Mutating an antibody Fv against the Arf-GAP domain of yeast GTS1

The target is the Arf-GAP domain of Saccharomyces cerevisiae GTS1: DRELKELINSSENANKCGECGNFYPTWCSVNLGVFLCGRCASVHRKVFGSRDDDAFSNVKSLSMDRWTREDIDELVSLGGNKGNARFWNPKNVPFPFDGDDDKAIVEHYIRDKYILGKFRYDEIKPED

The starting Fv is: VH: QVQLQESGPGLVKPSETLSLTCTVSGFITTEDYDHWVRQAPGKGLEWLGVIFLDAGAYYNTPFTSRLTISVDTSKNQFSLKLSSVTAADTAVYYCAREVYGFLIHWGQGTLVTVSS VL: EIVLTQSPDFQSVTPKEKVTITCRASQSVDTNLHWYQQKPDQSPKLLIKHASILASGIPSRFSGSGSGTDFTLTINSLEAEDAATYYCQQRNLGSMTFGQGTKLEIK

Computed backbone of the complex, before any changes:
Amino acid sequence: DRELKELINSSENANKCGECGNFYPTWCSVNLGVFLCGRCASVHRKVFGSRDDDAFSNVKSLSMDRWTREDIDELVSLGGNKGNARFWNPKNVPFPFDGDDDKAIVEHYIRDKYILGKFRYDEIKPED
Amino acid sequence: QVQLQESGPGLVKPSETLSLTCTVSGFITTEDYDHWVRQAPGKGLEWLGVIFLDAGAYYNTPFTSRLTISVDTSKNQFSLKLSSVTAADTAVYYCAREVYGFLIHWGQGTLVTVSS
Amino acid sequence: EIVLTQSPDFQSVTPKEKVTITCRASQSVDTNLHWYQQKPDQSPKLLIKHASILASGIPSRFSGSGSGTDFTLTINSLEAEDAATYYCQQRNLGSMTFGQGTKLEIK
Repeated sequence: DRELKELINSSENANKCGECGNFYPTWCSVNLGVFLCGRCASVHRKVFGSRDDDAFSNVKSLSMDRWTREDIDELVSLGGNKGNARFWNPKNVPFPFDGDDDKAIVEHYIRDKYILGKFRYDEIKPED
Repeated sequence: QVQLQESGPGLVKPSETLSLTCTVSGFITTEDYDHWVRQAPGKGLEWLGVIFLDAGAYYNTPFTSRLTISVDTSKNQFSLKLSSVTAADTAVYYCAREVYGFLIHWGQGTLVTVSS
Repeated sequence: EIVLTQSPDFQSVTPKEKVTITCRASQSVDTNLHWYQQKPDQSPKLLIKHASILASGIPSRFSGSGSGTDFTLTINSLEAEDAATYYCQQRNLGSMTFGQGTKLEIK
């Protein structure tokens, strides 16, 4: 509890949603290492709940779900929001804020990011 | 599509508690960040606080000792209670819904006057 | 904590003029800076989100720019209906704050 509050406020996470940048995230994808606001958490649940993909996002509430030592250790090892951004969005593709009226726009962005890997440079060279 | 409407008494006596309710035309869920904002006559906008269904309320610093924001999901309502009011609390009170950091839906506002 | 300072406080403007309003944040808010228009006796209305993205239904004569601490709202060819008070707002560093407002009146 104290350790989780310290982690979310660290420079890696900056008390921000790792998708849209909004302050005071109340959710987290533990296996993707990213803190999430309520709307981005909802998008994660919907995108990763589809039978058409094999990807997984372990979304937990900071206040309503039980947090284990393993959850915290995994989050730290992944590097939090900064680690997520370095791995999944090195191209710095901007969050689609014009998706406020149409959640499908944000869903497409999240699918592109994590399921299709479109924001990564993986096709270049593994050792670089 | 989402509509918010403030309701409550328009007149409150000094030292008493100002109590307002915002009714939402849709549902209140864990993805909804709902706010209270006020505007004294002739003055600018002043943020009061926000409620997260899953994490409780956060208040603007000057109001932390007097302000309570709560939610009733069964009625699709969230409420404001401001205790120990003075004439300085006379304002139009707005409820508003946040999406990605900005307030996209606003209620029409309700004037509350604090007077003897 | 985060102070948003708008300039000017008030401006008397002529229709068809280009009008520029600025908002300066006391600390960087990245692009998490939004603009609202409030006409007399009405609720504020979202105008620009995230510094530069027009809200739904907003005429193209409105535009926004900036990042970090310095932001600008521009009305390229002012119309009479644009007489209103304009507010900037942030929620990047904790609590939500608004600028003090800029009132535009038609000459």

On the target, the site spans the loop from C20 to P25, the adjoining T26 and W27, a helix carrying G38, R39 and S42, and a loop where F95 and F97 precede the acidic D98, D100 and D101. Numbering runs sequentially along each chain, not by an antibody scheme. All structures and binding changes here are computed, not measured. Each mutant is built on the best design so far, which I call the working design.

Heavy-chain I104L changes a CDR-H3 residue that only grazes target D100 and D101. Relative to the working design, the predicted association is about the same. Leucine stays just as peripheral, and the mutation is not kept.

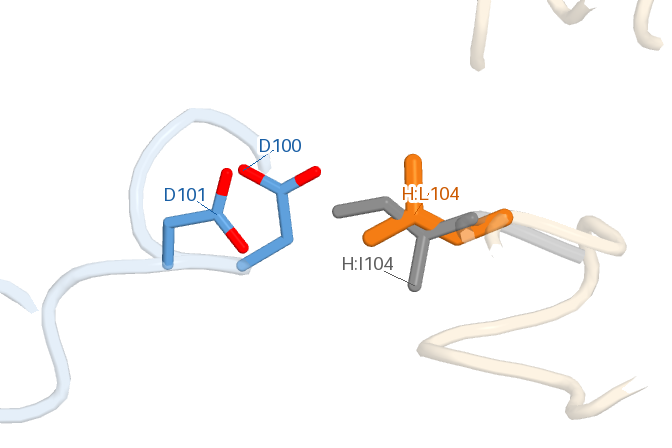
Heavy-chain I104L beside target D100 and D101, with the old side chain gray, the new one orange and target residues blue. Dashes in these pictures mark polar contacts in a single prediction; the text goes by what most predictions agree on, which may be fewer bonds.

Heavy-chain E31V+Y100F alters two loops. In CDR-H1, E31 lies against target G38 and R39, hydrogen-bonds to S42 and pairs with K103. In CDR-H3, Y100 sits among target C20, R39, F95, F97 and D100. Following these mutations, the modelled complex is less stable. Phenylalanine keeps the ring's contacts, while valine loses the hydrogen bond and salt bridge. That loss may contribute, but the pair does not isolate it.

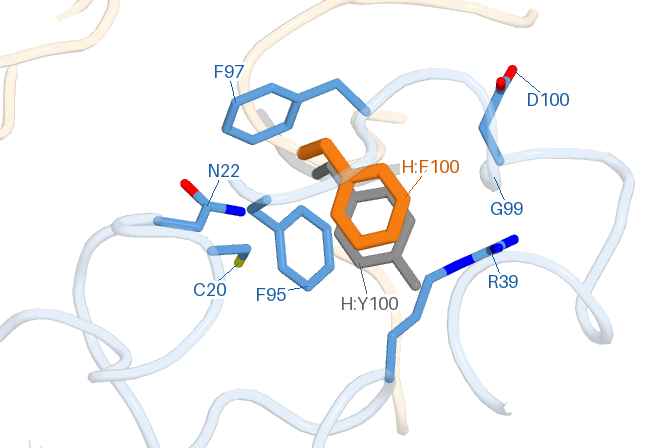
Heavy-chain Y100F among target C20, R39, F95 and F97.

In heavy-chain D54G + light-chain G94S, the CDR-H2 aspartate starts out bonded to target T26 and W27, and the CDR-L3 glycine skims target F23 and Y24. The predicted effect on binding is neutral, so neither is kept. Heavy-chain G54 retains only a backbone bond to target S63, while the serine gains hydrogen bonds to target Y24. Gain and loss may cancel.

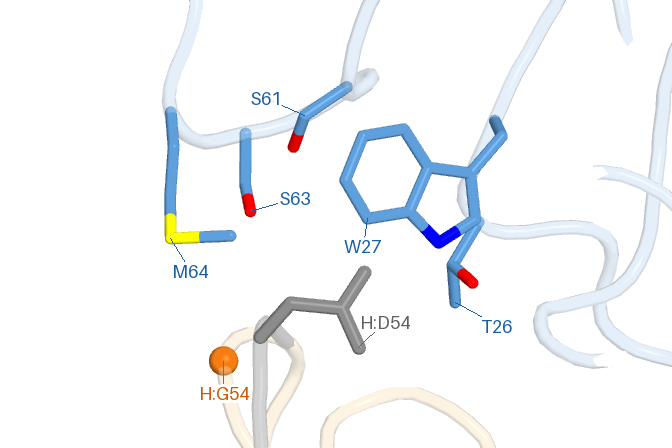
Heavy-chain D54G near target T26, W27, S63 and M64.

Heavy-chain V99L + light-chain N92D enlarges a CDR-H3 valine resting on target R39 and D100, and puts a charge on a CDR-L3 residue that hydrogen-bonds to target K16. Compared with the working design, the pair weakens the predicted association. The aspartate forms a salt bridge with target K16, but the leucine misses target R39, and heavy-chain Y100 and F102 come off target D100. Disturbed CDR-H3 packing may outweigh the new charge pair, whichever mutation causes it.

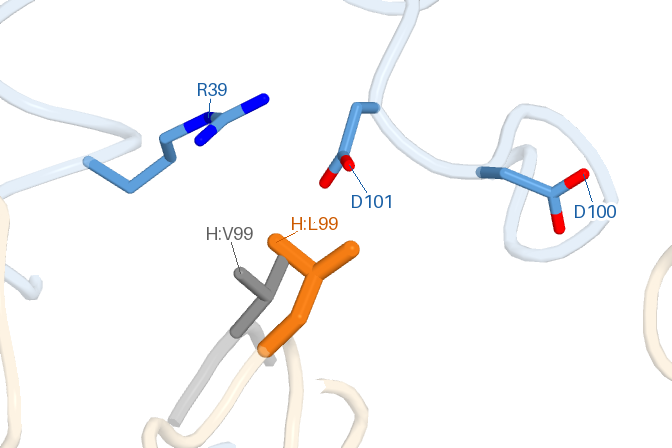
Heavy-chain V99L with target R39, D100 and D101.

Heavy-chain Y100I puts a branched aliphatic side chain in place of the ring lying against target C20, R39, F95 and F97. After this change, the complex is predicted to be far less stable. The Fv cannot be placed reliably on the target, so lost aromatic packing is only a plausible explanation.

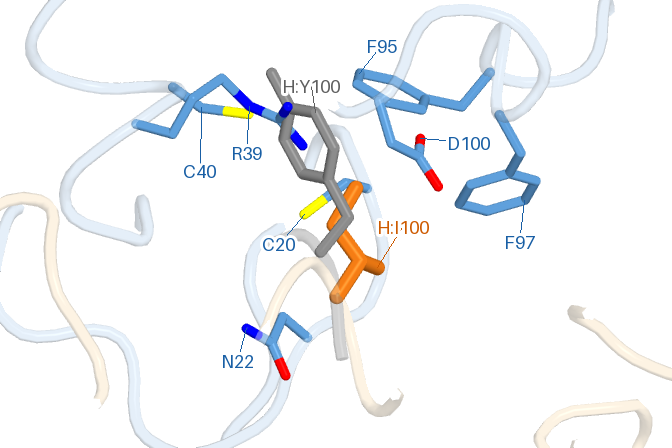
Heavy-chain Y100I with target C20, R39, F95 and F97.

Heavy-chain V99L+G101N changes both neighbours of that tyrosine. The valine contacts target R39 and D100, and the glycine hardly reaches target N22. The computed effect on binding is favorable, and this becomes the working design. Leucine keeps the valine's partners. Asparagine hydrogen-bonds to the target backbone at G21 and F23, and the backbones of heavy-chain Y100 and N101 both bond to target N22. This polar network is the likely benefit, although neither mutation is tested alone.

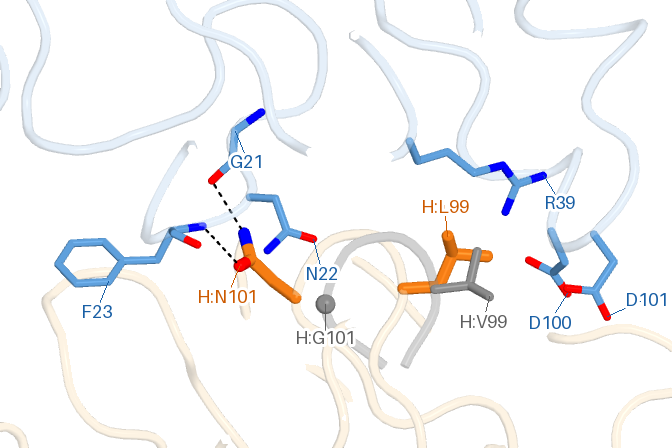
Heavy-chain V99L+G101N with target G21, N22, F23, R39 and D100.

Heavy-chain E31Y + light-chain I53W replaces the glutamate bonded to target S42 and K103, along with a CDR-L2 isoleucine lying on target F97 and D98. Against the working design, the modelled association is essentially unchanged, and both are set aside. Tyrosine gives up the glutamate's bonds but reaches target W27 and A41 and hydrogen-bonds to R45, while tryptophan adds target P96. It looks like an even trade.

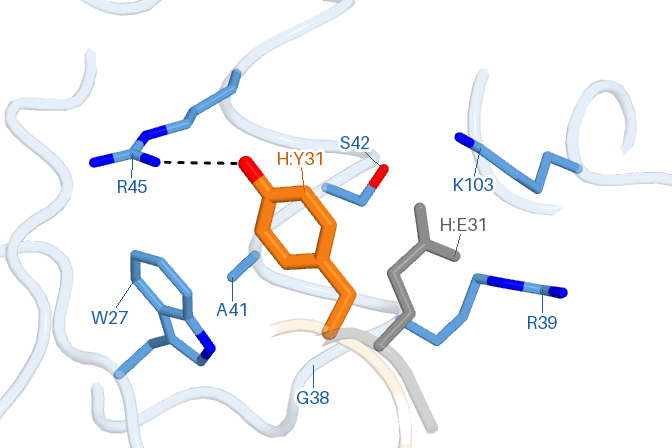
Heavy-chain E31Y among target W27, S42, R45 and K103.

Heavy-chain E98S+I104Y swaps a CDR-H3 glutamate that hydrogen-bonds to target N22 and the isoleucine that now leans on target D100. With both in place, the computed complex is less stable. Neither new residue holds a steady contact. Serine is probably too short and tyrosine may fit poorly, but their shares cannot be separated.

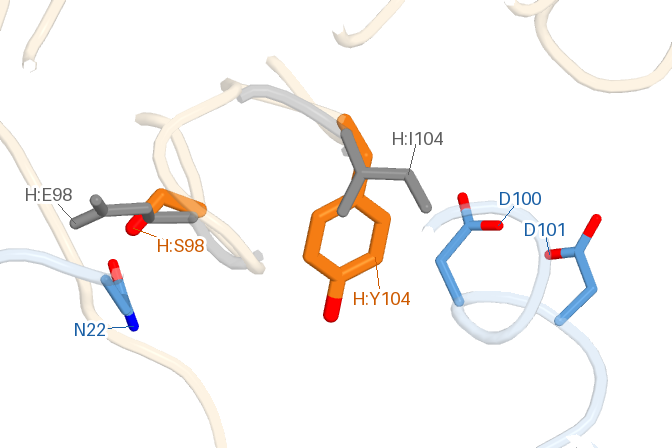
Heavy-chain E98S+I104Y with target N22, D100 and D101.

Heavy-chain Y100F, this time alone, removes just the hydroxyl from the ring between target C20, R39, F95 and F97. Its predicted effect on binding is unfavorable. Phenylalanine keeps the hydrophobic partners but loses target R39 and the backbone bond to target N22. The hydroxyl probably helps seat the ring at the polar edge of this patch.

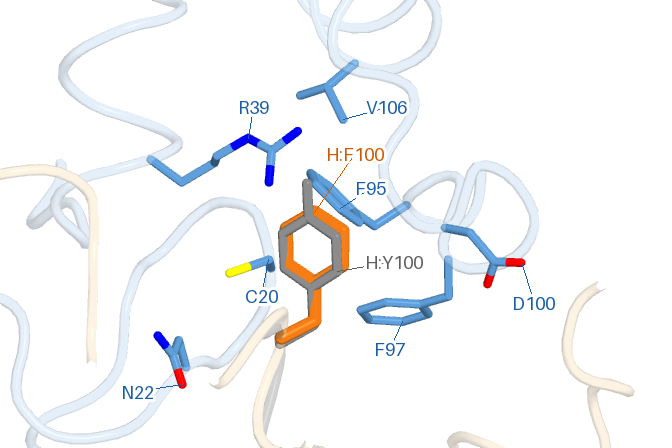
Heavy-chain Y100F with target C20, N22, R39, F95 and F97.

Heavy-chain Y58I replaces a CDR-H2 ring that rests against target Y24. Relative to the working design, it slightly strengthens the predicted association and is carried forward. Isoleucine covers the same residue, while light-chain R91 loses its contact there. The contacts do not explain the gain, but an aliphatic side chain appears sufficient.

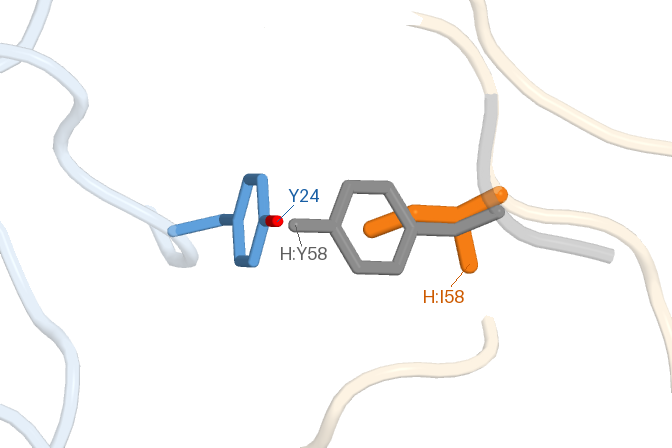
Heavy-chain Y58I beside target Y24.

Heavy-chain I104H + light-chain I53F exchanges isoleucines touching target D100 and F97, respectively. Following the pair, the modelled complex is less stable. Histidine hydrogen-bonds to target D100 and D101, yet phenylalanine only brushes target F97. Polar bonds to acidic residues must compete with water and may not repay the lost hydrophobic contact.

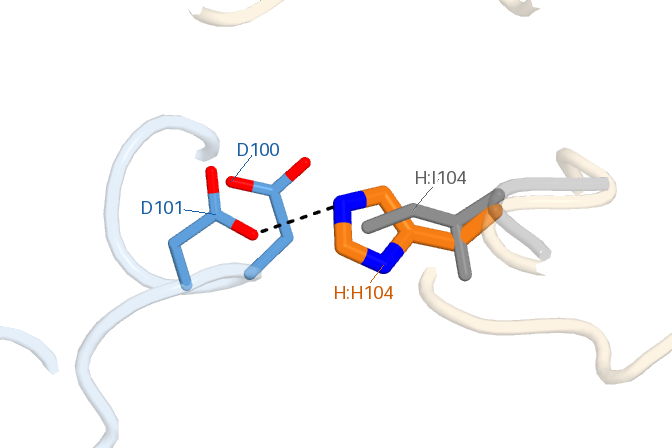
Heavy-chain I104H beside target D100 and D101.

Heavy-chain L99G + light-chain L93I removes the side chain lying on target R39 and D100 and reshapes a CDR-L3 leucine at the fringe of target F23. The expected effect on binding is strongly unfavorable. Isoleucine gains contact with target N15, F23 and Y24, but glycine offers only a backbone bond to target N22, and heavy-chain E98 loses its own bond there. Lost packing and a floppier CDR-H3 are my best guess.

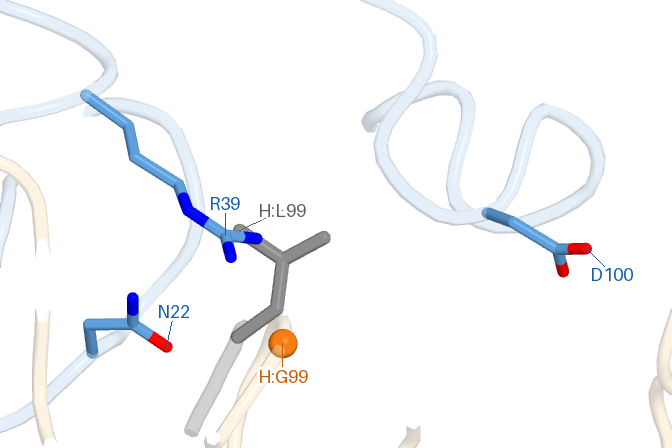
Heavy-chain L99G with target N22, R39 and D100.

Heavy-chain H105Y changes a CDR-H3 residue in marginal contact with target D101. Compared with the working design, the predicted association hardly moves, so histidine stays. Tyrosine does hydrogen-bond to target D101, which suggests that such a bond adds little.

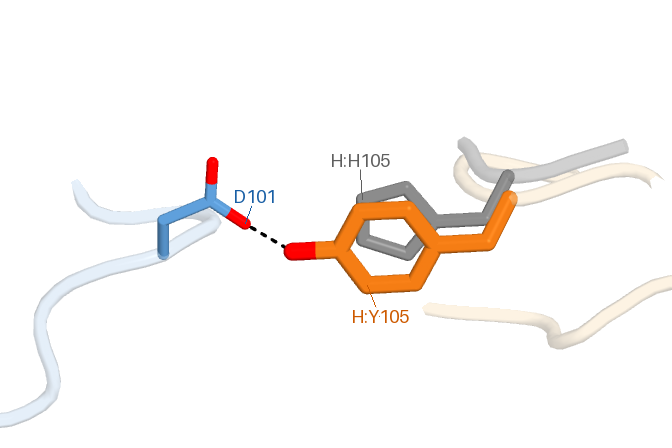
Heavy-chain H105Y beside target D101.

Heavy-chain T30D + light-chain G94D introduces two carboxylates, replacing a CDR-H1 threonine against target W27 and a glycine that grazes target F23. After these mutations, the computed complex is slightly more stable, and both join the working design. Heavy-chain D30 still lies on target W27, and light-chain D94 has no steady partner. The benefit may be indirect, since heavy-chain N101 gains a bond to target N22 and light-chain L93 reaches target N15.

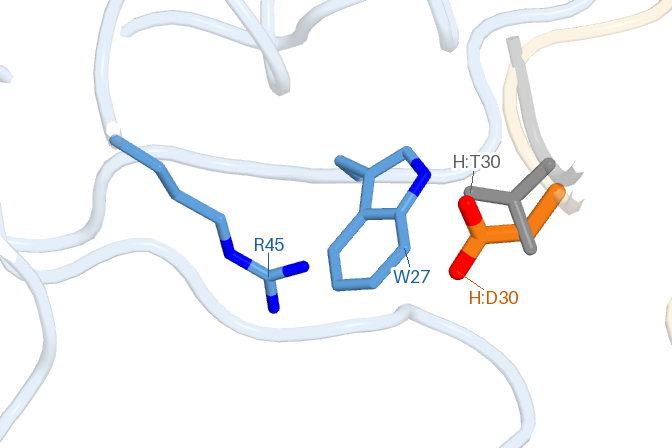
Heavy-chain T30D near target W27 and R45.

Light-chain K49F replaces a framework lysine that hydrogen-bonds to the backbone of target F97. The predicted effect on binding is unfavorable. Phenylalanine lies against target F97 but cannot donate that bond, and heavy-chain Y100 loses its hold on target R39. A positive donor probably suits this acidic loop better.

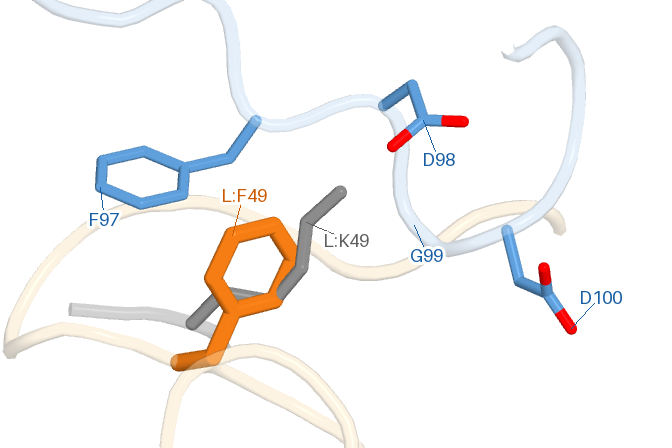
Light-chain K49F with target F97, D98, G99 and D100.

Heavy-chain Y100L substitutes the tyrosine that contacts target C20, F95 and F97 and by now also hydrogen-bonds to target R39. Relative to the working design, it greatly weakens the predicted association. Leucine reaches the hydrophobic residues and target D100 but loses target R39 and N22. Heavy-chain E98 and N101 also lose bonds to target N22, suggesting that the tyrosine helps position the whole loop.

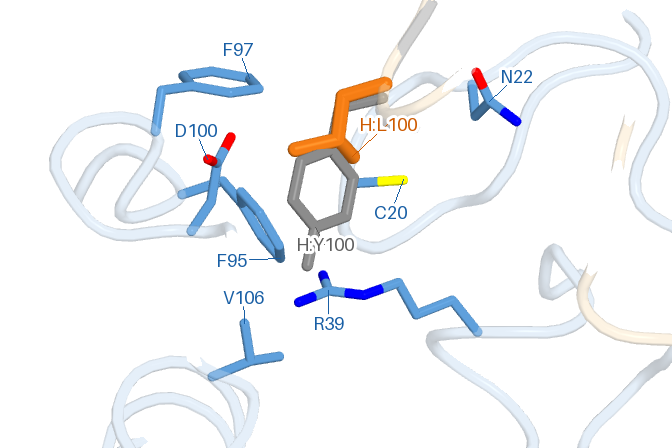
Heavy-chain Y100L among target C20, N22, R39, F95 and F97.

Light-chain L93S shrinks the leucine now resting on target N15 and F23. Following the change, the modelled complex is about equally stable, and leucine is retained. Serine scarcely meets target F23, so either that packing matters little or gains elsewhere offset it, such as a salt bridge from light-chain D30 to target K16.

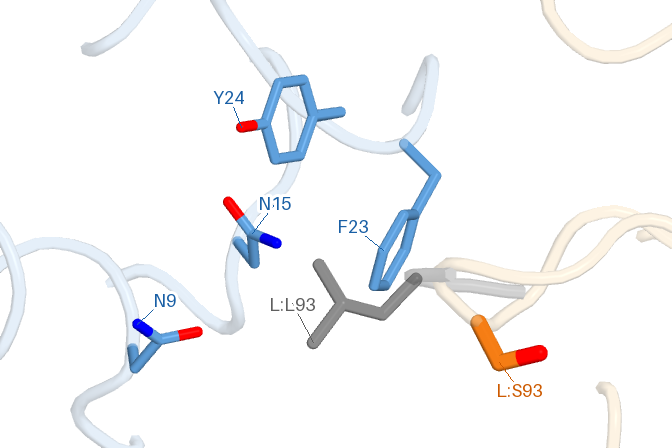
Light-chain L93S near target N15, F23 and Y24.

The best design of the series carries heavy-chain T30D+Y58I+V99L+G101N and light-chain G94D, and is predicted to bind far better than the start. Its sequence is: VH: QVQLQESGPGLVKPSETLSLTCTVSGFITDEDYDHWVRQAPGKGLEWLGVIFLDAGAIYNTPFTSRLTISVDTSKNQFSLKLSSVTAADTAVYYCARELYNFLIHWGQGTLVTVSS VL: EIVLTQSPDFQSVTPKEKVTITCRASQSVDTNLHWYQQKPDQSPKLLIKHASILASGIPSRFSGSGSGTDFTLTINSLEAEDAATYYCQQRNLDSMTFGQGTKLEIK

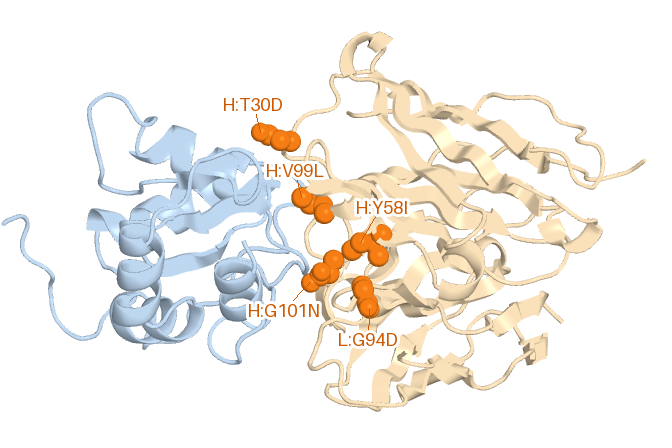
The whole final complex, with the target pale blue, the binder pale orange and side chains that differ from the start as orange spheres.

For this target, the predictions favor an interface centred on heavy-chain CDR-H3. Position 100 wants tyrosine, spanning target C20, F95, F97 and R39. Phenylalanine there is worse, and leucine or isoleucine far worse. On either side, the favored pairing is leucine at 99, against target R39, and asparagine at 101, bonding to the target loop from G21 to F23. Heavy-chain E98 also looks worth keeping for its bond to target N22, though the evidence for all three neighbours comes from paired mutations.

Around that core, the predictions favor light-chain K49 beside the acidic loop and, slightly, isoleucine at heavy-chain 58 and the aspartate pair at heavy-chain 30 and light-chain 94. They argue against stripping side chains from the CDR-H3 core, and against trusting extra peripheral bonds, such as those to target K16 or D101, when existing packing is lost along the way.